A nanobody against a bacterial Mut7-C RNAse domain-containing protein

The starting design is a 121-residue nanobody that lies against its target, a bacterial Mut7-C RNAse domain-containing protein, using all three CDR loops and part of its framework. All structures and binding effects here are predicted by computation, not measured in a laboratory.

Target sequence: MRVTIIAMKSKPRFLADAMLGKLSTWLRILGWDAEYVKGRPTEELLEKAKEEDRILLTRRQGLEDERLVFVESEILADQLRQLEELYKILTNSEPFSRCIDCNVVLQAVDKAEVKGKVPFYTFQTQQEFSRCPRCNKIFWPGSHHTAMLRKIKGLKES

Starting nanobody sequence: QVQLQESGGGLVQPGGSLRLSCAASGRIYSNLAMSWFRQAPGKEREFVAVASRSGGRTFYADSVQGRFTVSRDDAKNTVYLQMNSLKPEDTAVYYCAILRLLGSVLEPLYWGQGTQVTVSA

In silico complex, binder last:
Amino acid sequence: MRVTIIAMKSKPRFLADAMLGKLSTWLRILGWDAEYVKGRPTEELLEKAKEEDRILLTRRQGLEDERLVFVESEILADQLRQLEELYKILTNSEPFSRCIDCNVVLQAVDKAEVKGKVPFYTFQTQQEFSRCPRCNKIFWPGSHHTAMLRKIKGLKES
Amino acid sequence: QVQLQESGGGLVQPGGSLRLSCAASGRIYSNLAMSWFRQAPGKEREFVAVASRSGGRTFYADSVQGRFTVSRDDAKNTVYLQMNSLKPEDTAVYYCAILRLLGSVLEPLYWGQGTQVTVSA
Repeated sequence: MRVTIIAMKSKPRFLADAMLGKLSTWLRILGWDAEYVKGRPTEELLEKAKEEDRILLTRRQGLEDERLVFVESEILADQLRQLEELYKILTNSEPFSRCIDCNVVLQAVDKAEVKGKVPFYTFQTQQEFSRCPRCNKIFWPGSHHTAMLRKIKGLKES
Repeated sequence: QVQLQESGGGLVQPGGSLRLSCAASGRIYSNLAMSWFRQAPGKEREFVAVASRSGGRTFYADSVQGRFTVSRDDAKNTVYLQMNSLKPEDTAVYYCAILRLLGSVLEPLYWGQGTQVTVSA
């Protein structure tokens, strides 16, 4: 374990247990590498987190470790505030940069390449599109996620 | 969000002792480390000691190993630095810091304002 006096530019990576599926999805929407694992004991998840250099997020008590964050609230907004304090997940977010299903970085694609592959209204109104290299889904800043992101960014200010 | 206030600094003769305290106002999550750094005039701030997470291990810079002891009182959100066998080279402003683990490195999250320690004959 090493100590530094300045914050390095390393990005946090997360591992969320079964109780935190919604949180893991929103971390991905915000652009963070977040793995979601169900059906495993907390001790096993902690070892996986250590091996993969991830921060274990859990609501289970009984274990303590520097890599283990006990997520104190069941309410998503409070969970995001806790992670904002610890890891600046809202401040340093890169929304819409990561596939919410596959947890991989999205690739930009030319608008011409998605013609006929997205709803007509979406094609007419959106200028920037991305594709997941694993599942090939097309992503864009949709009104649903954009509205929720505004609510979530407001959480920093309260 | 967390404010840190150091105290206990002062002037001491070589060979003497001082005890520094740092109280945190606000939430300190249990996985966070509490630590001490110092900065001598004209030099870069350097690590001194850390008490890792609540109930965790302690680590020291080589230059203070065996002379300084870090401890924490989690009920009071306070970290202490007991400094024995003080030398003129220990003269510095001492800073309290809260650290978080990211990768294999503890990184500063919050800094205190500092307290002056002067070791002079």

Numbering runs sequentially along each chain, not by an antibody scheme. The nanobody's CDR1 reaches the target's E72 and the helix bearing Q82, E85 and L86, while CDR2 faces the acidic loop from E64 to E66. CDR3 spreads over the target's N-terminal segment, R67 and the helix, and framework residues F37 and F47 cover the target's I5 and V3. Each variant carries one mutation in the nanobody and is compared with the reference, the best design so far.

Problem: Is the interaction with the target likely to be reinforced by L99F?

Solution: No, it is likely undermined, and severely. L99 in CDR3 has no lasting contact with the target, yet with phenylalanine there the nanobody can no longer be placed reliably. Lost side-chain contacts cannot explain this. The bulkier ring may disturb how CDR3 sits on its own framework.

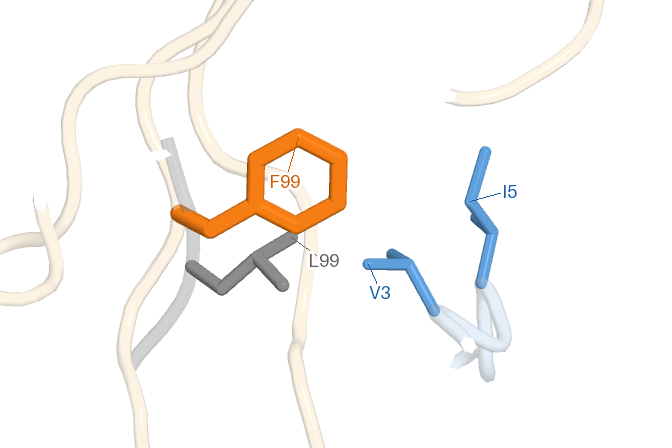
L99F near the target's V3 and I5, with the old side chain in gray, the new one in orange and target residues in blue. The close-ups each come from a single predicted structure, whose polar contacts are dashed; the text goes by what most predictions agree on, which may be fewer bonds.

Problem: Tell me if Y110S compromises predicted binding.

Solution: Yes, predicted binding is compromised. Y110 in CDR3 hydrogen-bonds to the target's E85, a contact the short serine does not keep. The pose also shifts: the nanobody's S52 and R53 lose contacts with the target's D65–E66 stretch, while its R57 and L102 pick up E66. The cost may lie in this rearrangement as much as in the missing bond.

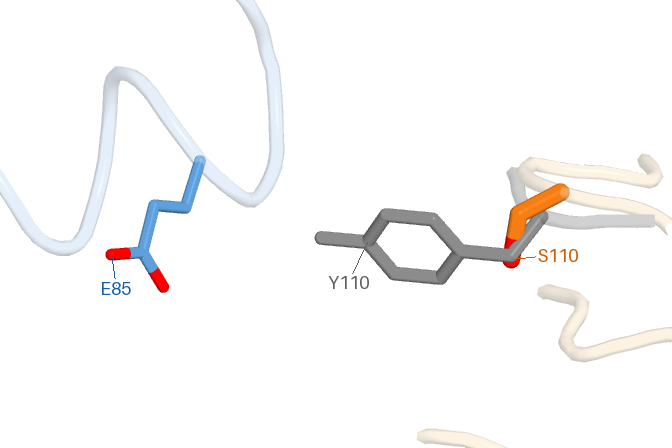
Y110S with the target's E85.

Problem: Is L101V expected to be harmful or helpful?

Solution: Very harmful, apparently. L101 in CDR3 rests against the target's E66 and R67, and the valine variant finds no dependable pose. Charged side chains have nonpolar stems that a leucine can cover. Valine, shorter and branched closer to the backbone, probably fits them poorly.

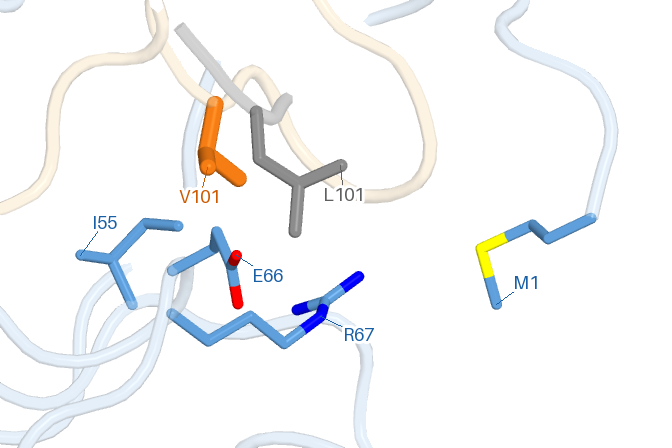
L101V among the target's M1, I55, E66 and R67.

Problem: Is Y29A likely to reinforce the interaction?

Solution: No, it is likely to undermine it badly. Y29 in CDR1 lies across the target's E72, Q82, E85 and L86, and with alanine the placement of the nanobody becomes uncertain. A methyl group presumably cannot replace the broad ring that spans this loop and helix.

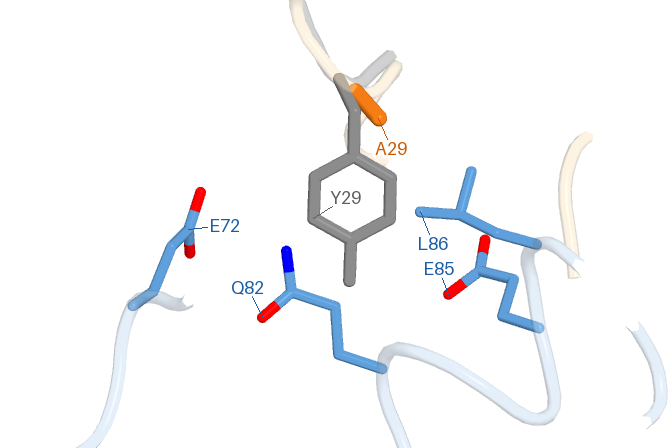
Y29A laid onto the reference pose, with the target's E72, Q82, E85 and L86.

Problem: Tell me if Y29K compromises binding in the model.

Solution: Yes, modelled binding is heavily compromised. Lysine could in principle pair with the target's E72 or E85, both touched by the tyrosine, but no convincing complex emerges. Together with the alanine result, this suggests that the site needs the ring's flat surface and that opposite charge is no substitute.

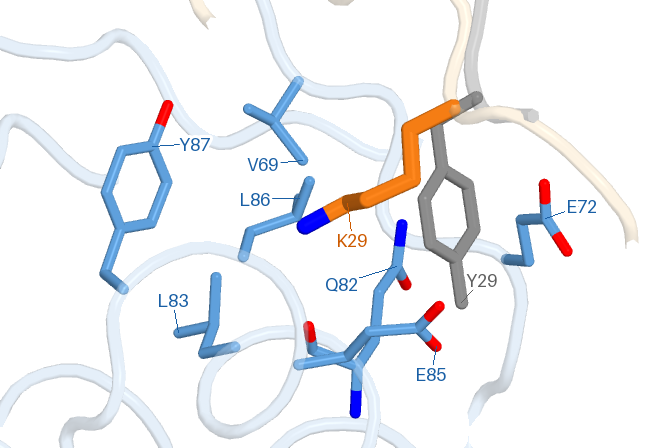
Y29K laid onto the reference pose, with target residues including E72, Q82, E85 and L86.

Problem: Is S104N predicted to be harmful or helpful?

Solution: Helpful, apparently. S104 in CDR3 only grazes the target's D53 and R67, whereas N104 makes a backbone-to-backbone hydrogen bond with R2 in the target's first strand. Since the bond uses main-chain atoms, asparagine may help by favoring a loop shape that meets the strand. This variant becomes the reference.

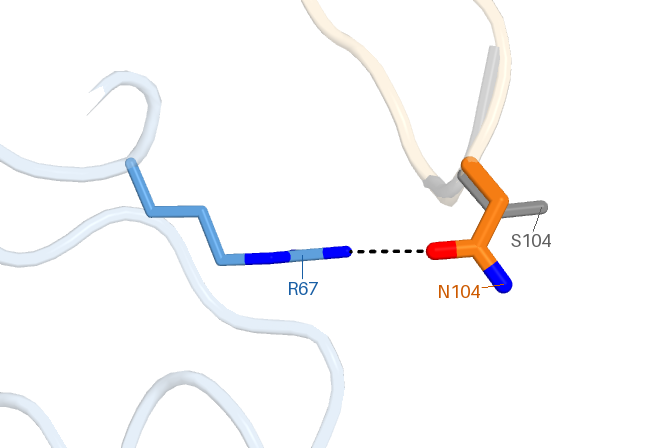
S104N with the target's R67.

Problem: Is the interaction likely to be reinforced by L102G?

Solution: No, it is likely much weakened. L102 in CDR3 leans on the target's S10 and P12, and the glycine variant has no trustworthy pose. Glycine removes that nonpolar contact and loosens the backbone, either of which could unsettle the loop in this reference.

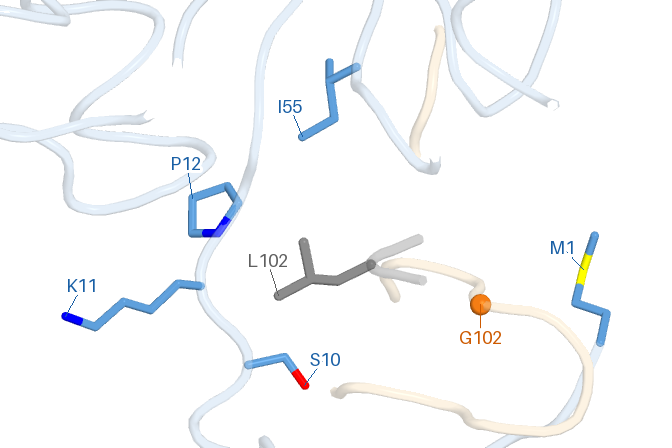
L102G laid onto the reference pose, near the target's S10, K11, P12 and I55.

Problem: Tell me if L101R is expected to compromise binding.

Solution: Yes, a large loss is expected. The leucine's contacts with the target's E66 and R67 give way to an unresolved pose. Arginine might pair with E66, but it also brings positive charge beside R67. With valine failing too, the position seems to need both leucine's reach and its nonpolar character.

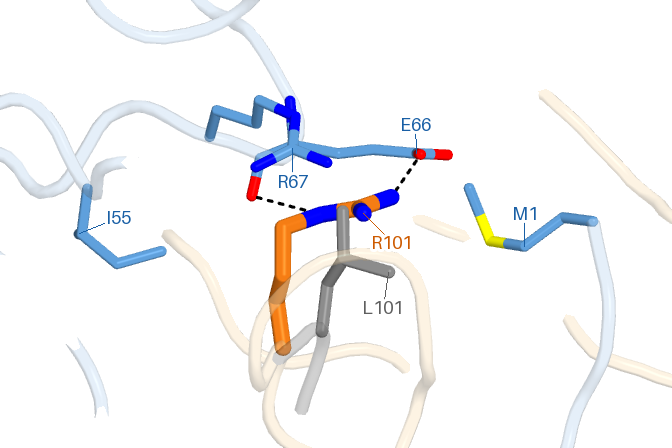
L101R among the target's M1, I55, E66 and R67.

Problem: Does G56R look harmful or helpful in the prediction?

Solution: Decidedly harmful. G56 in CDR2 makes no sustained contact with the target, but the arginine variant cannot be docked with confidence. The contacts offer no explanation. Glycine allows backbone angles that other residues resist, and the CDR2 turn may depend on them.

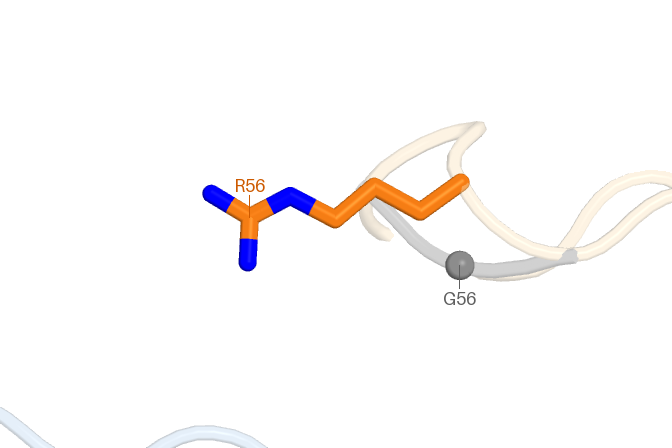
G56R laid onto the reference pose, with no target residue close enough to be drawn.

Problem: Is S54G likely to reinforce the interaction with the target?

Solution: Yes, it is likely reinforced. S54 in CDR2 just brushes the target's E64, and glycine has no regular contact at all. Nearby, the nanobody's R57 gains a salt bridge with the target's E66, while its S52 and R53 give up packing against D65 or E66. Added flexibility may let CDR2 present its charges better. The new reference carries S104N and S54G.

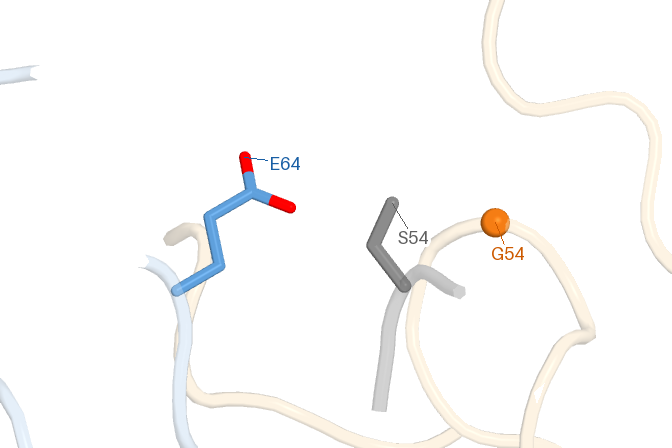
S54G with the target's E64.

Problem: Tell me if A33L compromises computed binding.

Solution: It doesn't; the prediction is stronger binding. A33 in CDR1 makes no stable contact, while leucine reaches the target's E66, plausibly filling space beside its stem. The nanobody's F59 also meets the target's M1, and the backbone bonds from G103 to the target's R67 and from N104 to its R2 are regained. A33L joins S104N and S54G in the reference.

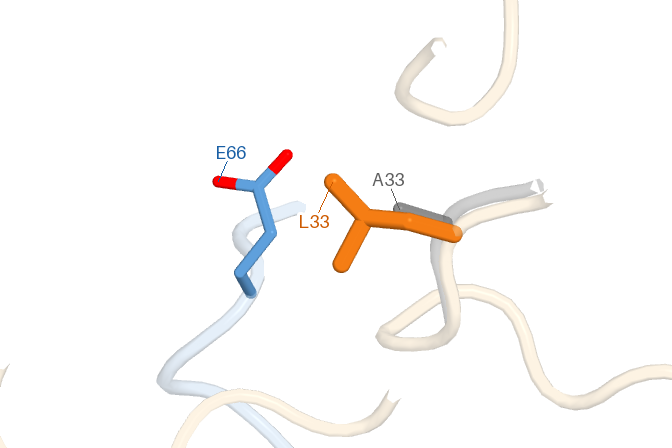
A33L with the target's E66.

Problem: Is L102G expected to be harmful or helpful in this updated reference?

Solution: Neither, apparently. Leucine's contact with the target's P12 dwindles to glancing touches, and the L33 contact with E66 and the N104 bond to R2 are lost. In exchange, the nanobody's L101 gains the target's I55 and a backbone hydrogen bond to Y87, and V105 gains the target's V3. The same mutation was very costly before S54G and A33L, so its effect seems to depend on the surrounding design. The reference keeps L102.

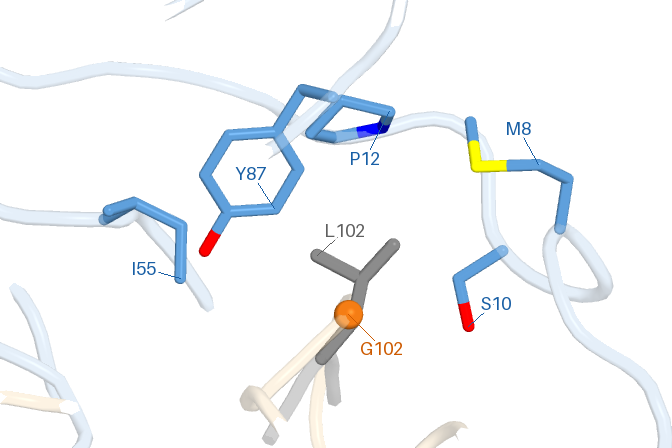
L102G among the target's M8, S10, P12, I55 and Y87.

Problem: Is the interaction likely to be reinforced by G103P?

Solution: No, it is likely to suffer greatly. G103 in CDR3 hydrogen-bonds through its backbone to the target's R67, and with proline no reliable binding mode is found. Proline restricts the backbone and lacks an amide hydrogen, so it probably cannot reproduce the glycine's geometry.

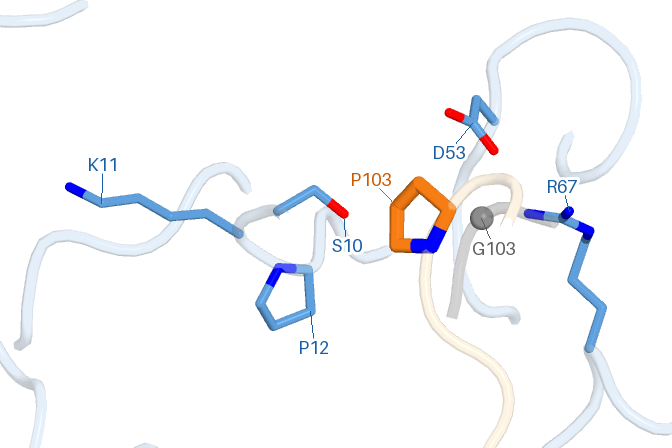
G103P near the target's S10, K11, P12, D53 and R67.

Problem: Tell me if L33K compromises predicted binding.

Solution: Yes, predicted binding falls sharply. Lysine keeps the leucine's contact with the target's E66 and even adds a salt bridge, while the nanobody's S30 loses its contact with the target's E64. These changes hardly account for so large a drop. Perhaps shielding a charge from water costs more than the bridge repays, with the nanobody's R57 already paired to E66 in the reference.

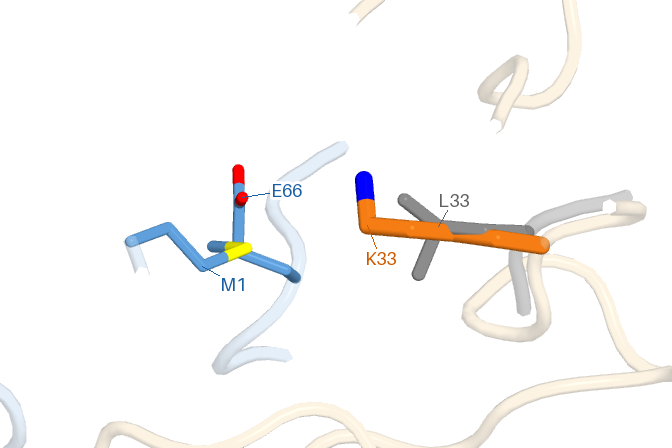
L33K with the target's M1 and E66.

Problem: Is Y110T predicted to be harmful or helpful?

Solution: Neither, apparently. Threonine gives up the tyrosine's hydrogen bond and packing with the target's E85, yet the variant fares about as well. That contact therefore seems dispensable here. Serine was costly earlier, but both the substitute and the reference differ, so the cause of the contrast is unclear. Y110 stays.

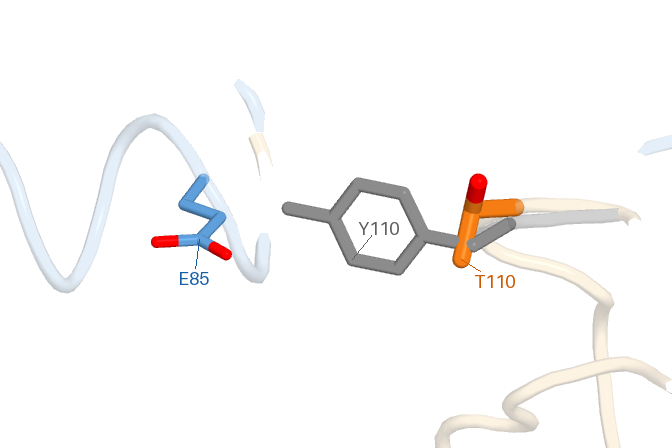
Y110T with the target's E85.

Problem: Is S30A likely to reinforce the interaction?

Solution: No, it is likely left as is. Serine and alanine at this CDR1 position both sit against the target's E64, suggesting that the hydroxyl adds little. The nanobody's R27 gains packing with the target's E72, without a clear benefit. The reference keeps S30.

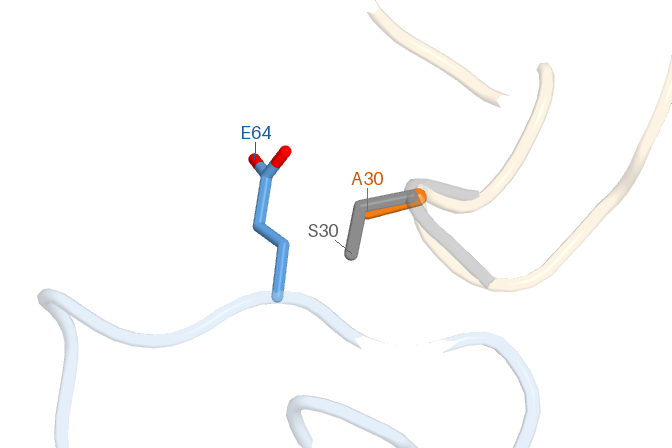
S30A with the target's E64.

The best design overall carries A33L, S54G and S104N. It is predicted to bind far better than the starting design, with a confidently modelled interface.

Final nanobody sequence: QVQLQESGGGLVQPGGSLRLSCAASGRIYSNLLMSWFRQAPGKEREFVAVASRGGGRTFYADSVQGRFTVSRDDAKNTVYLQMNSLKPEDTAVYYCAILRLLGNVLEPLYWGQGTQVTVSA

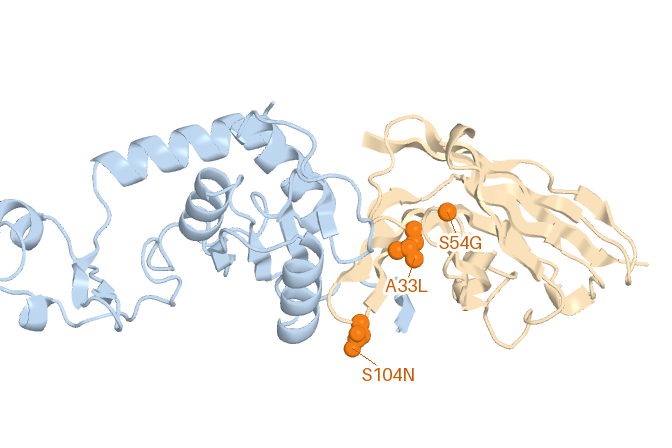
The final complex, with the target in pale blue, the nanobody in pale orange and the side chains that differ from the start as orange spheres.

Against this target, the predictions favor an aromatic ring at nanobody position 29, spanning the target's E72 and helix, and leucines at 33 and 101 beside the target's E66. They favor glycine at 54 and 56 in CDR2, and glycine at 103 with asparagine at 104 in CDR3, where the backbone bonds to the target's R67 and R2.

The final model also has salt bridges from the nanobody's R27, R53 and R57 to the target's E72, E64 and E66, respectively. Its F37, F47, L106, P108 and W111 give nonpolar cover to the target's V3 and I5 region, and L106 bonds to that strand's backbone. None of these positions is tested by mutation. Position 30 tolerates alanine, while tolerance at 102 and 110 varies with the reference or the substitute.

The predictions argue against shrinking Y29 or L101, putting proline at 103, or adding bulk at 56 or 99, even though those last positions make no lasting contact. They also disfavor placing positive charge at 29, 33 or 101 merely because a target glutamate is near, since an uncharged side chain that fits does much better at each.